The target is a DUF177 domain-containing protein from Thermoactinomycetaceae. Its binding site combines exposed hydrophobic side chains with many acidic ones.

Target sequence: MRITFRELDYKPGPIEKEGTVMLEGLEKETPDLLRLDPLKVRVTAWKEQEVYPVQGKQSTNVELRCSRCLTSFDQSLEMDWFETFADSNQSRSEVVGEEEEDETLYVDIHQPTDITPVIEQALLLSLPFAPICTETCKGLCPHCGTNWNHESCQCDRRRVDPRMAKLEELLKRED

The starting design is a 68-residue minibinder: SGREEKRRAHARQLARVFERALASFQENGVRGQGRTYMRVLTHQRRMLRRDPALVRRIEALMAAVRAQ

Predicted structure:
Amino acid sequence: MRITFRELDYKPGPIEKEGTVMLEGLEKETPDLLRLDPLKVRVTAWKEQEVYPVQGKQSTNVELRCSRCLTSFDQSLEMDWFETFADSNQSRSEVVGEEEEDETLYVDIHQPTDITPVIEQALLLSLPFAPICTETCKGLCPHCGTNWNHESCQCDRRRVDPRMAKLEELLKRED
Amino acid sequence: SGREEKRRAHARQLARVFERALASFQENGVRGQGRTYMRVLTHQRRMLRRDPALVRRIEALMAAVRAQ
Repeated sequence: MRITFRELDYKPGPIEKEGTVMLEGLEKETPDLLRLDPLKVRVTAWKEQEVYPVQGKQSTNVELRCSRCLTSFDQSLEMDWFETFADSNQSRSEVVGEEEEDETLYVDIHQPTDITPVIEQALLLSLPFAPICTETCKGLCPHCGTNWNHESCQCDRRRVDPRMAKLEELLKRED
Repeated sequence: SGREEKRRAHARQLARVFERALASFQENGVRGQGRTYMRVLTHQRRMLRRDPALVRRIEALMAAVRAQ
């Protein structure tokens, strides 16, 4: 998806674009991402003083691997994003204040700008850090691998996670 | 300005994203989110540097990613 920001210098209204974006190769780089569908993307770009703000809205469906029970599941992802662009050929002190300079992406406004990197970043931020198929997922038995969501096993469950054992000890001592 | 309002709205959305990611780390440990996620966090730390609380959350996530 591309935007030529120079058009906003002559066009009174915003640029609005809607389309489908394919992000290739992310499944190979993201272990728990099993399938990424095409993204539906809507962007609005306008001119504000000497800069070109862009707001995006995007959505897709993904297949994820549950971090507790390792089964796959589908989930919808939605992410809004916002970026500010400015002309790389202008003095940065003339475009934005010093505090805003690092928050601005500098590009050649006379050429079509590919905003796919911004869309990709927003997609990656929308992915759960550890996907969970349901909030009540019981996970797998650490000893035999039984999926406790569907079955039970007779393995010894008295072993306590060291972090949980520390918490239980503190609660018994009262503070 | 209109862009500052939208920037703040985006920062609030990212605050929720980073809070959920930190909670997931505490509950489930670190997953192999690799170099791609580190690049995204590095960029966001720069873009949000006027937000010290968000920067601290990002730096905690970066530390978690490095430890795997």

The binder's first helix runs past target Phe82, its second crosses Leu124 and Leu125, and both reach Phe129. Binder arginines face the target's acidic stretch from Glu99 to Glu103. All structures and outcomes here are computed, not measured.

The first design is T36R+R46Y, both in the second helix. Binder Thr36 hydrogen-bonds to target Glu29 and touches Leu124, while binder Arg46 bonds to the backbone of target Asp102. Predicted affinity is much lower. Arg36 finds new bonds to the target backbone, but Tyr46 hardly reaches Asp102. Losing a positive charge beside the acidic stretch may outweigh the gain.

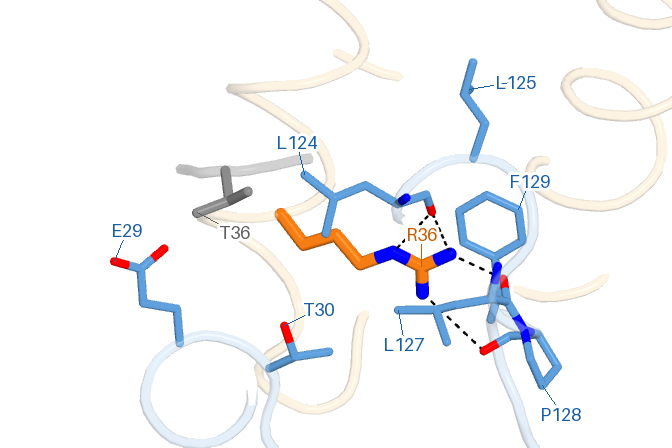
T36R near target Leu124, Leu127 and Phe129, with the old side chain gray, the new one orange and target residues blue. Only one of the repeated predictions is pictured each time, with dashes for its possible hydrogen bonds; some don't hold up in repeat predictions, and the text doesn't count them.

Next, L14E+R31K changes two lightly engaged binder residues: Leu14 grazes target Met79 and Leu125, and loop residue Arg31 grazes Asp32, Phe129 and Ala130. The pair is expected to enhance affinity and becomes the running best. Neither replacement makes much contact, so the benefit may be indirect: binder Arg39 now forms salt bridges with target Glu29 and Glu120.

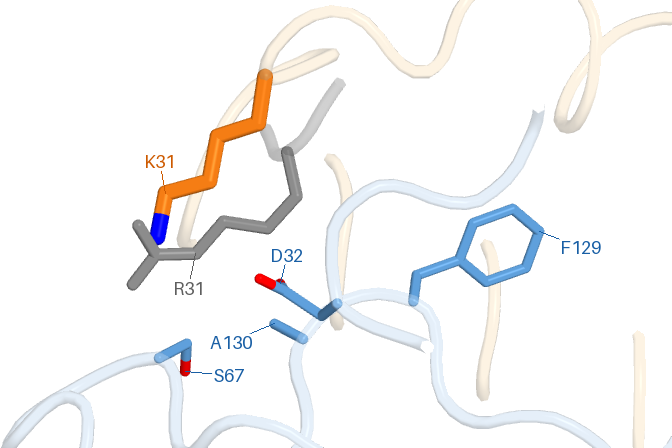
R31K with target Asp32, Ser67, Phe129 and Ala130.

R39M+R49S replaces that arginine along with binder Arg49, which pairs with target Asp102. This design is predicted to bind much more weakly. Met39 still touches target Leu124, but both positions lose their salt bridges, a plausible cost on such an acidic surface.

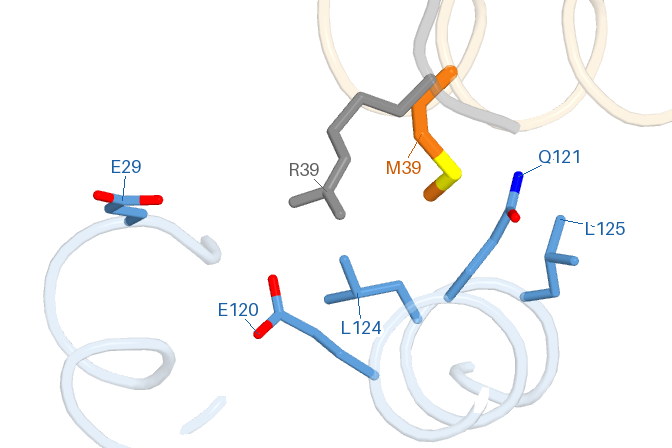
R39M among target Glu29, Glu120 and Leu124.

In R3S+R46D, the outgoing Arg3 pairs with target Glu48 and Glu100, and Arg46 with target Glu83. Predicted affinity is far lower, and the binder cannot be placed reliably. Removing two positive charges and adding a negative one probably undermines its attraction to the site.

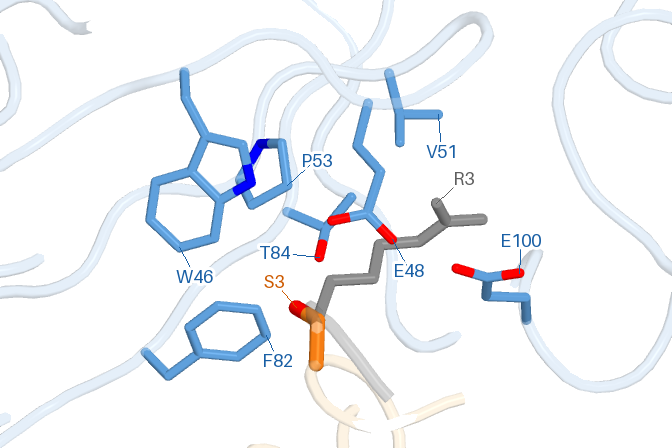
R3S laid onto the earlier design's pose, near target Glu48 and Glu100.

A21F+Q33M alters two binder residues resting against target Phe129. Gln33 also bonds to that residue's backbone and touches target Pro31. The mutations are expected to reduce affinity sharply. There is no dependable model of the complex, though crowding by phenylalanine or loss of the glutamine's bond could be responsible.

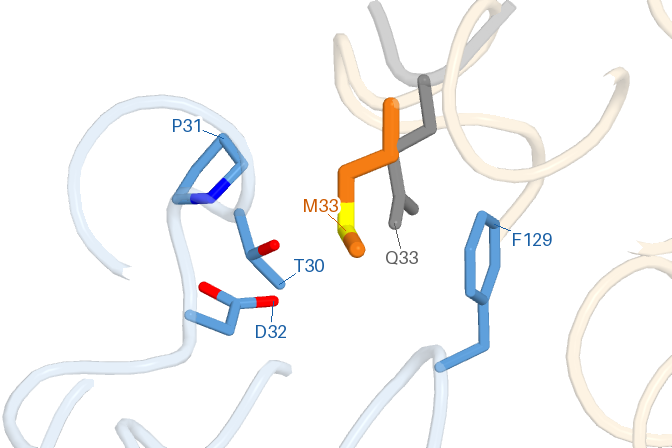
Q33M beside target Pro31 and Phe129.

K6R+H43Y involves both helices: Lys6 lies against target Trp46 and Phe82, and His43 against target Gln121 and Leu125. Predicted affinity is much lower. The replacements keep those neighbors and add hydrogen bonds to target Gln55 and Glu83. Binder Arg46 loses a bond to the target backbone, but the contacts do not readily explain so large a drop.

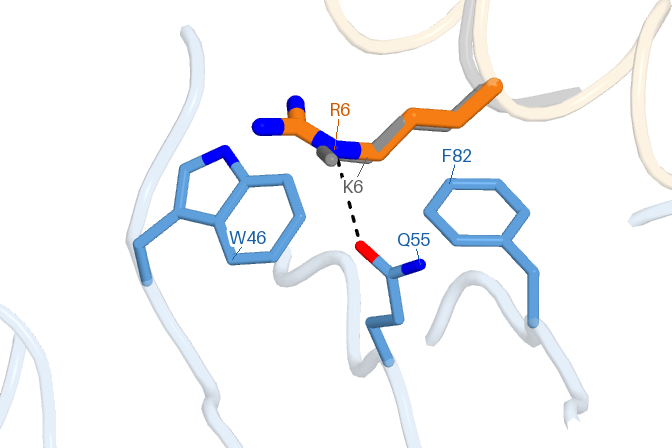
K6R with target Trp46, Gln55 and Phe82.

S24M+V40L enlarges Ser24, which brushes target Phe129 and Ala130, and Val40, which sits against target Leu125 and Phe129. The design is predicted to bind far more weakly, and its placement is uncertain. There may be too little room around Phe129 for one or both side chains.

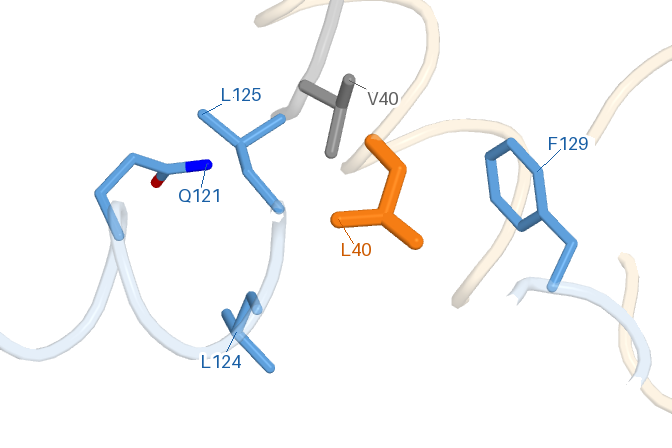
V40L facing target Leu124, Leu125 and Phe129.

In G2R+T36H, Gly2 starts with only a glancing contact to target Glu48, while Thr36 bonds to the backbone of target Glu29. Predicted affinity is higher, and both mutations join the running best. Arg2 meets target Trp46, and His36 settles against target Leu127 and Phe129, bonding to the Leu127 backbone. These additions apparently outweigh the loss of binder Arg39's salt bridges.

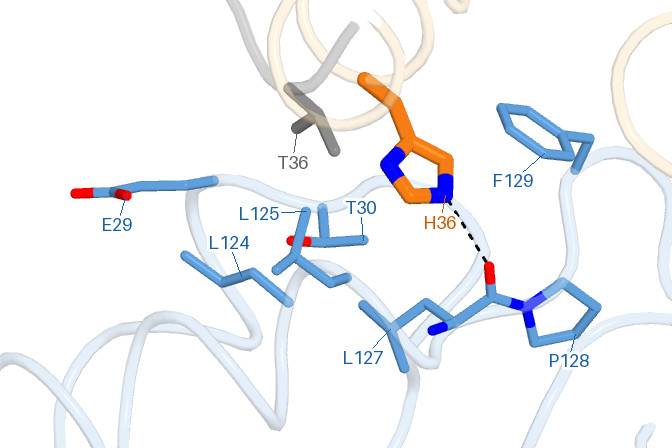
T36H among target Glu29, Leu127 and Phe129.

R7L+A21I changes two first-helix residues, Arg7 against target Phe82 and Ala21 against target Phe129. It is expected to reduce affinity greatly. Both replacements keep their aromatic partners, although binder Arg39 loses touch with target Leu125. The contacts say little about why; lost charge or extra bulk at position 21 might matter.

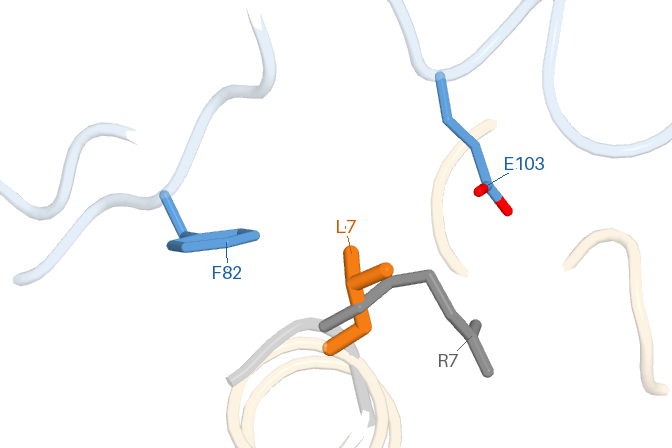
R7L near target Phe82 and Glu103.

The next design is R2H+S24L+Q33R+R39N. In the running best, Arg2 touches target Trp46, Ser24 touches Phe129, Gln33 bonds to Asp32 and the Phe129 backbone, and Arg39 lies across Leu124 and Leu125. Predicted affinity is far lower, with no trustworthy arrangement of the complex. No single mutation can be blamed, though earlier designs altering Ser24 or Gln33 fare similarly.

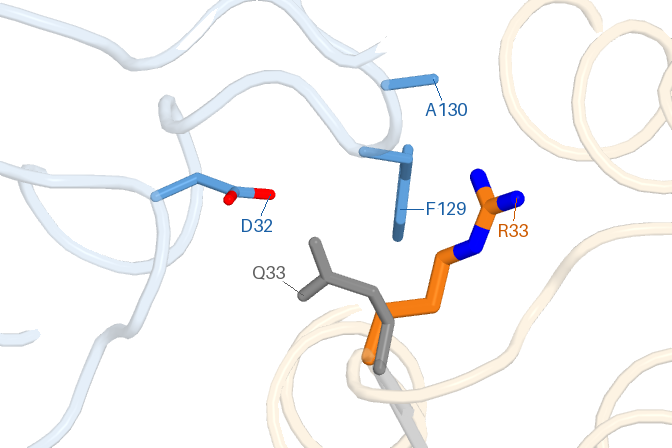
Q33R overlaid on the earlier design's pose, with target Asp32, Phe129 and Ala130.

K6R+H36R+Q44L+R49S spans the interface. Lys6 touches target Trp46 and Phe82, His36 touches Leu127 and Phe129, Gln44 has no consistent partner, and Arg49 engages target Glu99 and Asp102. This design is predicted to bind more tightly and becomes the running best.

The binder shifts. Its Arg36 bonds to the target backbone at Leu124, Leu127 and Pro128, a good use of a side chain that can donate hydrogen bonds to several carbonyls at once. Binder Leu44 and Val17 meet target Leu125, and Arg6 pairs with target Glu48. Arg6, Arg36 and Ser49 all appear in earlier losing designs, so a combination's result is no verdict on each member.

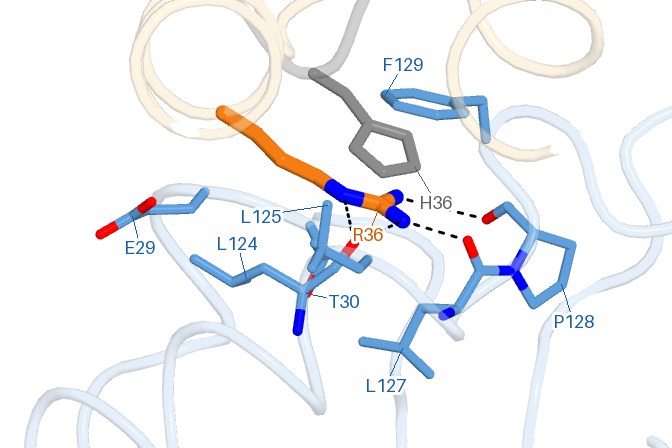
H36R with target Leu124, Leu127, Pro128 and Phe129.

H10Y+H43Y swaps two binder histidines, His10 on target Phe82 and His43 on target Gln121 and Leu125. Predicted affinity is about the same, so the running best stays. Tyr43 keeps the same neighbors, and Tyr10 adds hydrogen bonds to target Gln55 and Asp80, which may merely replace bonds to water.

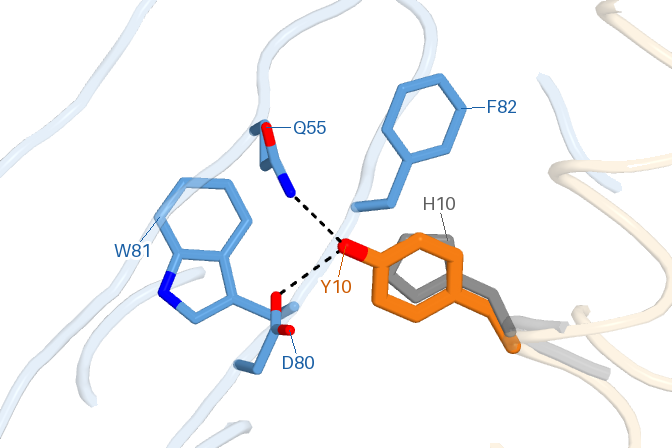
H10Y beside target Gln55, Asp80, Trp81 and Phe82.

V40E+L44R changes Val40, which contacts target Leu124, Leu125 and Phe129, and Leu44, which also meets Leu125. The design is predicted to bind much more weakly. The binder moves, Glu40 remains against hydrophobic side chains, and Arg44 only skims Leu125. Charged groups are costly to pull from water, which likely makes them poor partners for this patch.

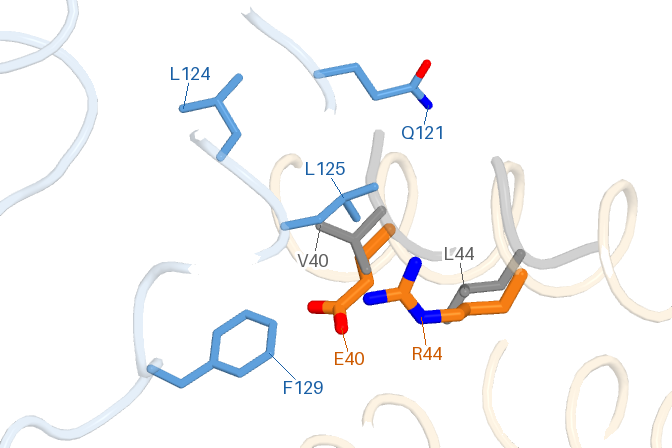
V40E+L44R opposite target Leu124, Leu125 and Phe129.

H10Y+E14L+H43Y+R50Q revisits the two histidines and also replaces Glu14, which grazes target Leu125, and Arg50, which forms salt bridges with target Glu99, Glu100 and Glu103. Predicted affinity is essentially unchanged, and the mutations are not kept. Gln50 hydrogen-bonds to Glu103 and the Glu99 backbone, perhaps offsetting the lost bridges.

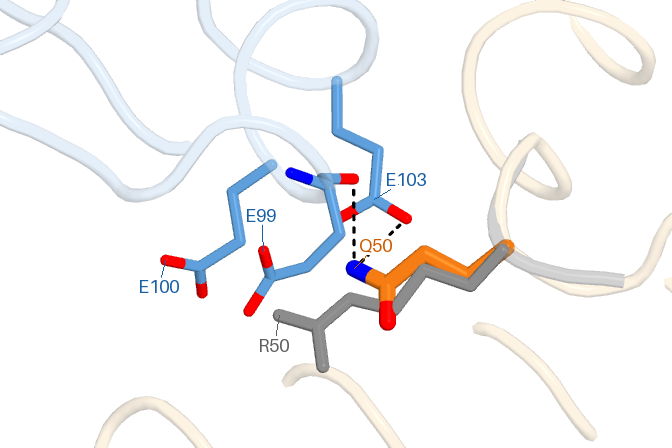
R50Q with target Glu99, Glu100 and Glu103.

R7D+R39M replaces Arg7, now in faint contact with target Glu103, and Arg39, which again pairs with target Glu29 and Glu120. It is expected to reduce affinity. Asp7 finds no stable partner, Met39 retains only target Leu124, and binder Arg36 and Val40 both lose contact with that leucine. Weaker charge complementarity and looser packing probably contribute.

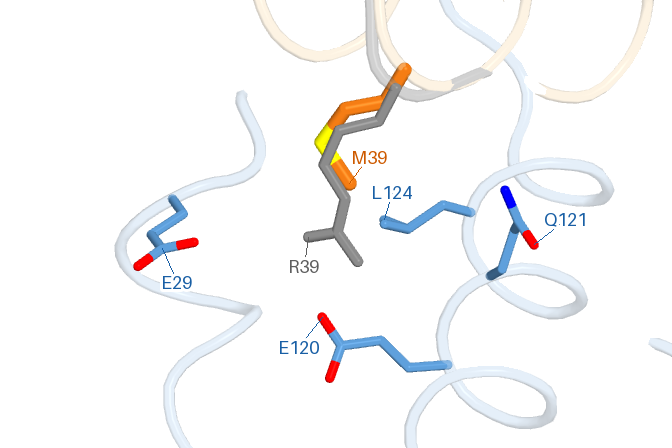
R39M near target Glu29, Glu120, Gln121 and Leu124.

The best design overall carries G2R+K6R+L14E+R31K+T36R+Q44L+R49S. Its interface is modelled with confidence, and it is predicted to bind far more tightly than the start.

Final sequence: SRREERRRAHARQEARVFERALASFQENGVKGQGRRYMRVLTHLRRMLSRDPALVRRIEALMAAVRAQ

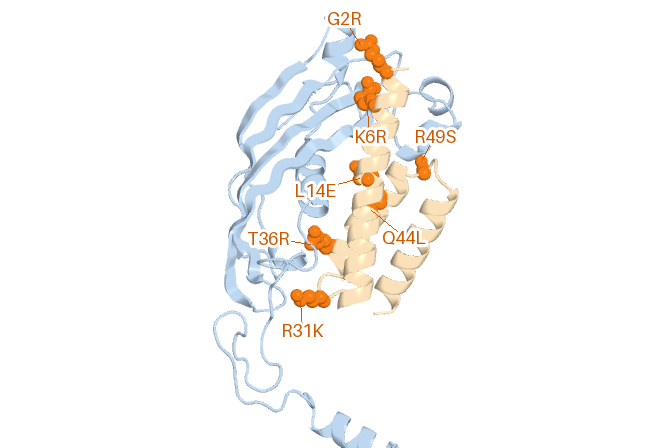
The final complex, with the target pale blue, the binder pale orange and side chains that differ from the start as orange spheres.

For this target, the predictions favor a hydrophobic center bordered by positive charge. Binder Val17, Val40 and Leu44 cover target Leu125, while small Ala21 and Ser24 sit beside target Phe129. Hydrogen-bond donors at binder positions 33 and 36, here glutamine and arginine, hold the nearby target backbone. Arginines at binder positions 3, 6, 39 and 46 meet the surrounding glutamates. Binder positions 10, 14, 43, 49 and 50 look more forgiving, at least in the final design's setting.

The predictions disfavor designs that put charges at binder positions 40 and 44, add bulk at 21, 24 or 40, or give up Gln33 or the arginines at 3, 7, 39 and 46. Because every design changes several residues together, each of these preferences remains an inference.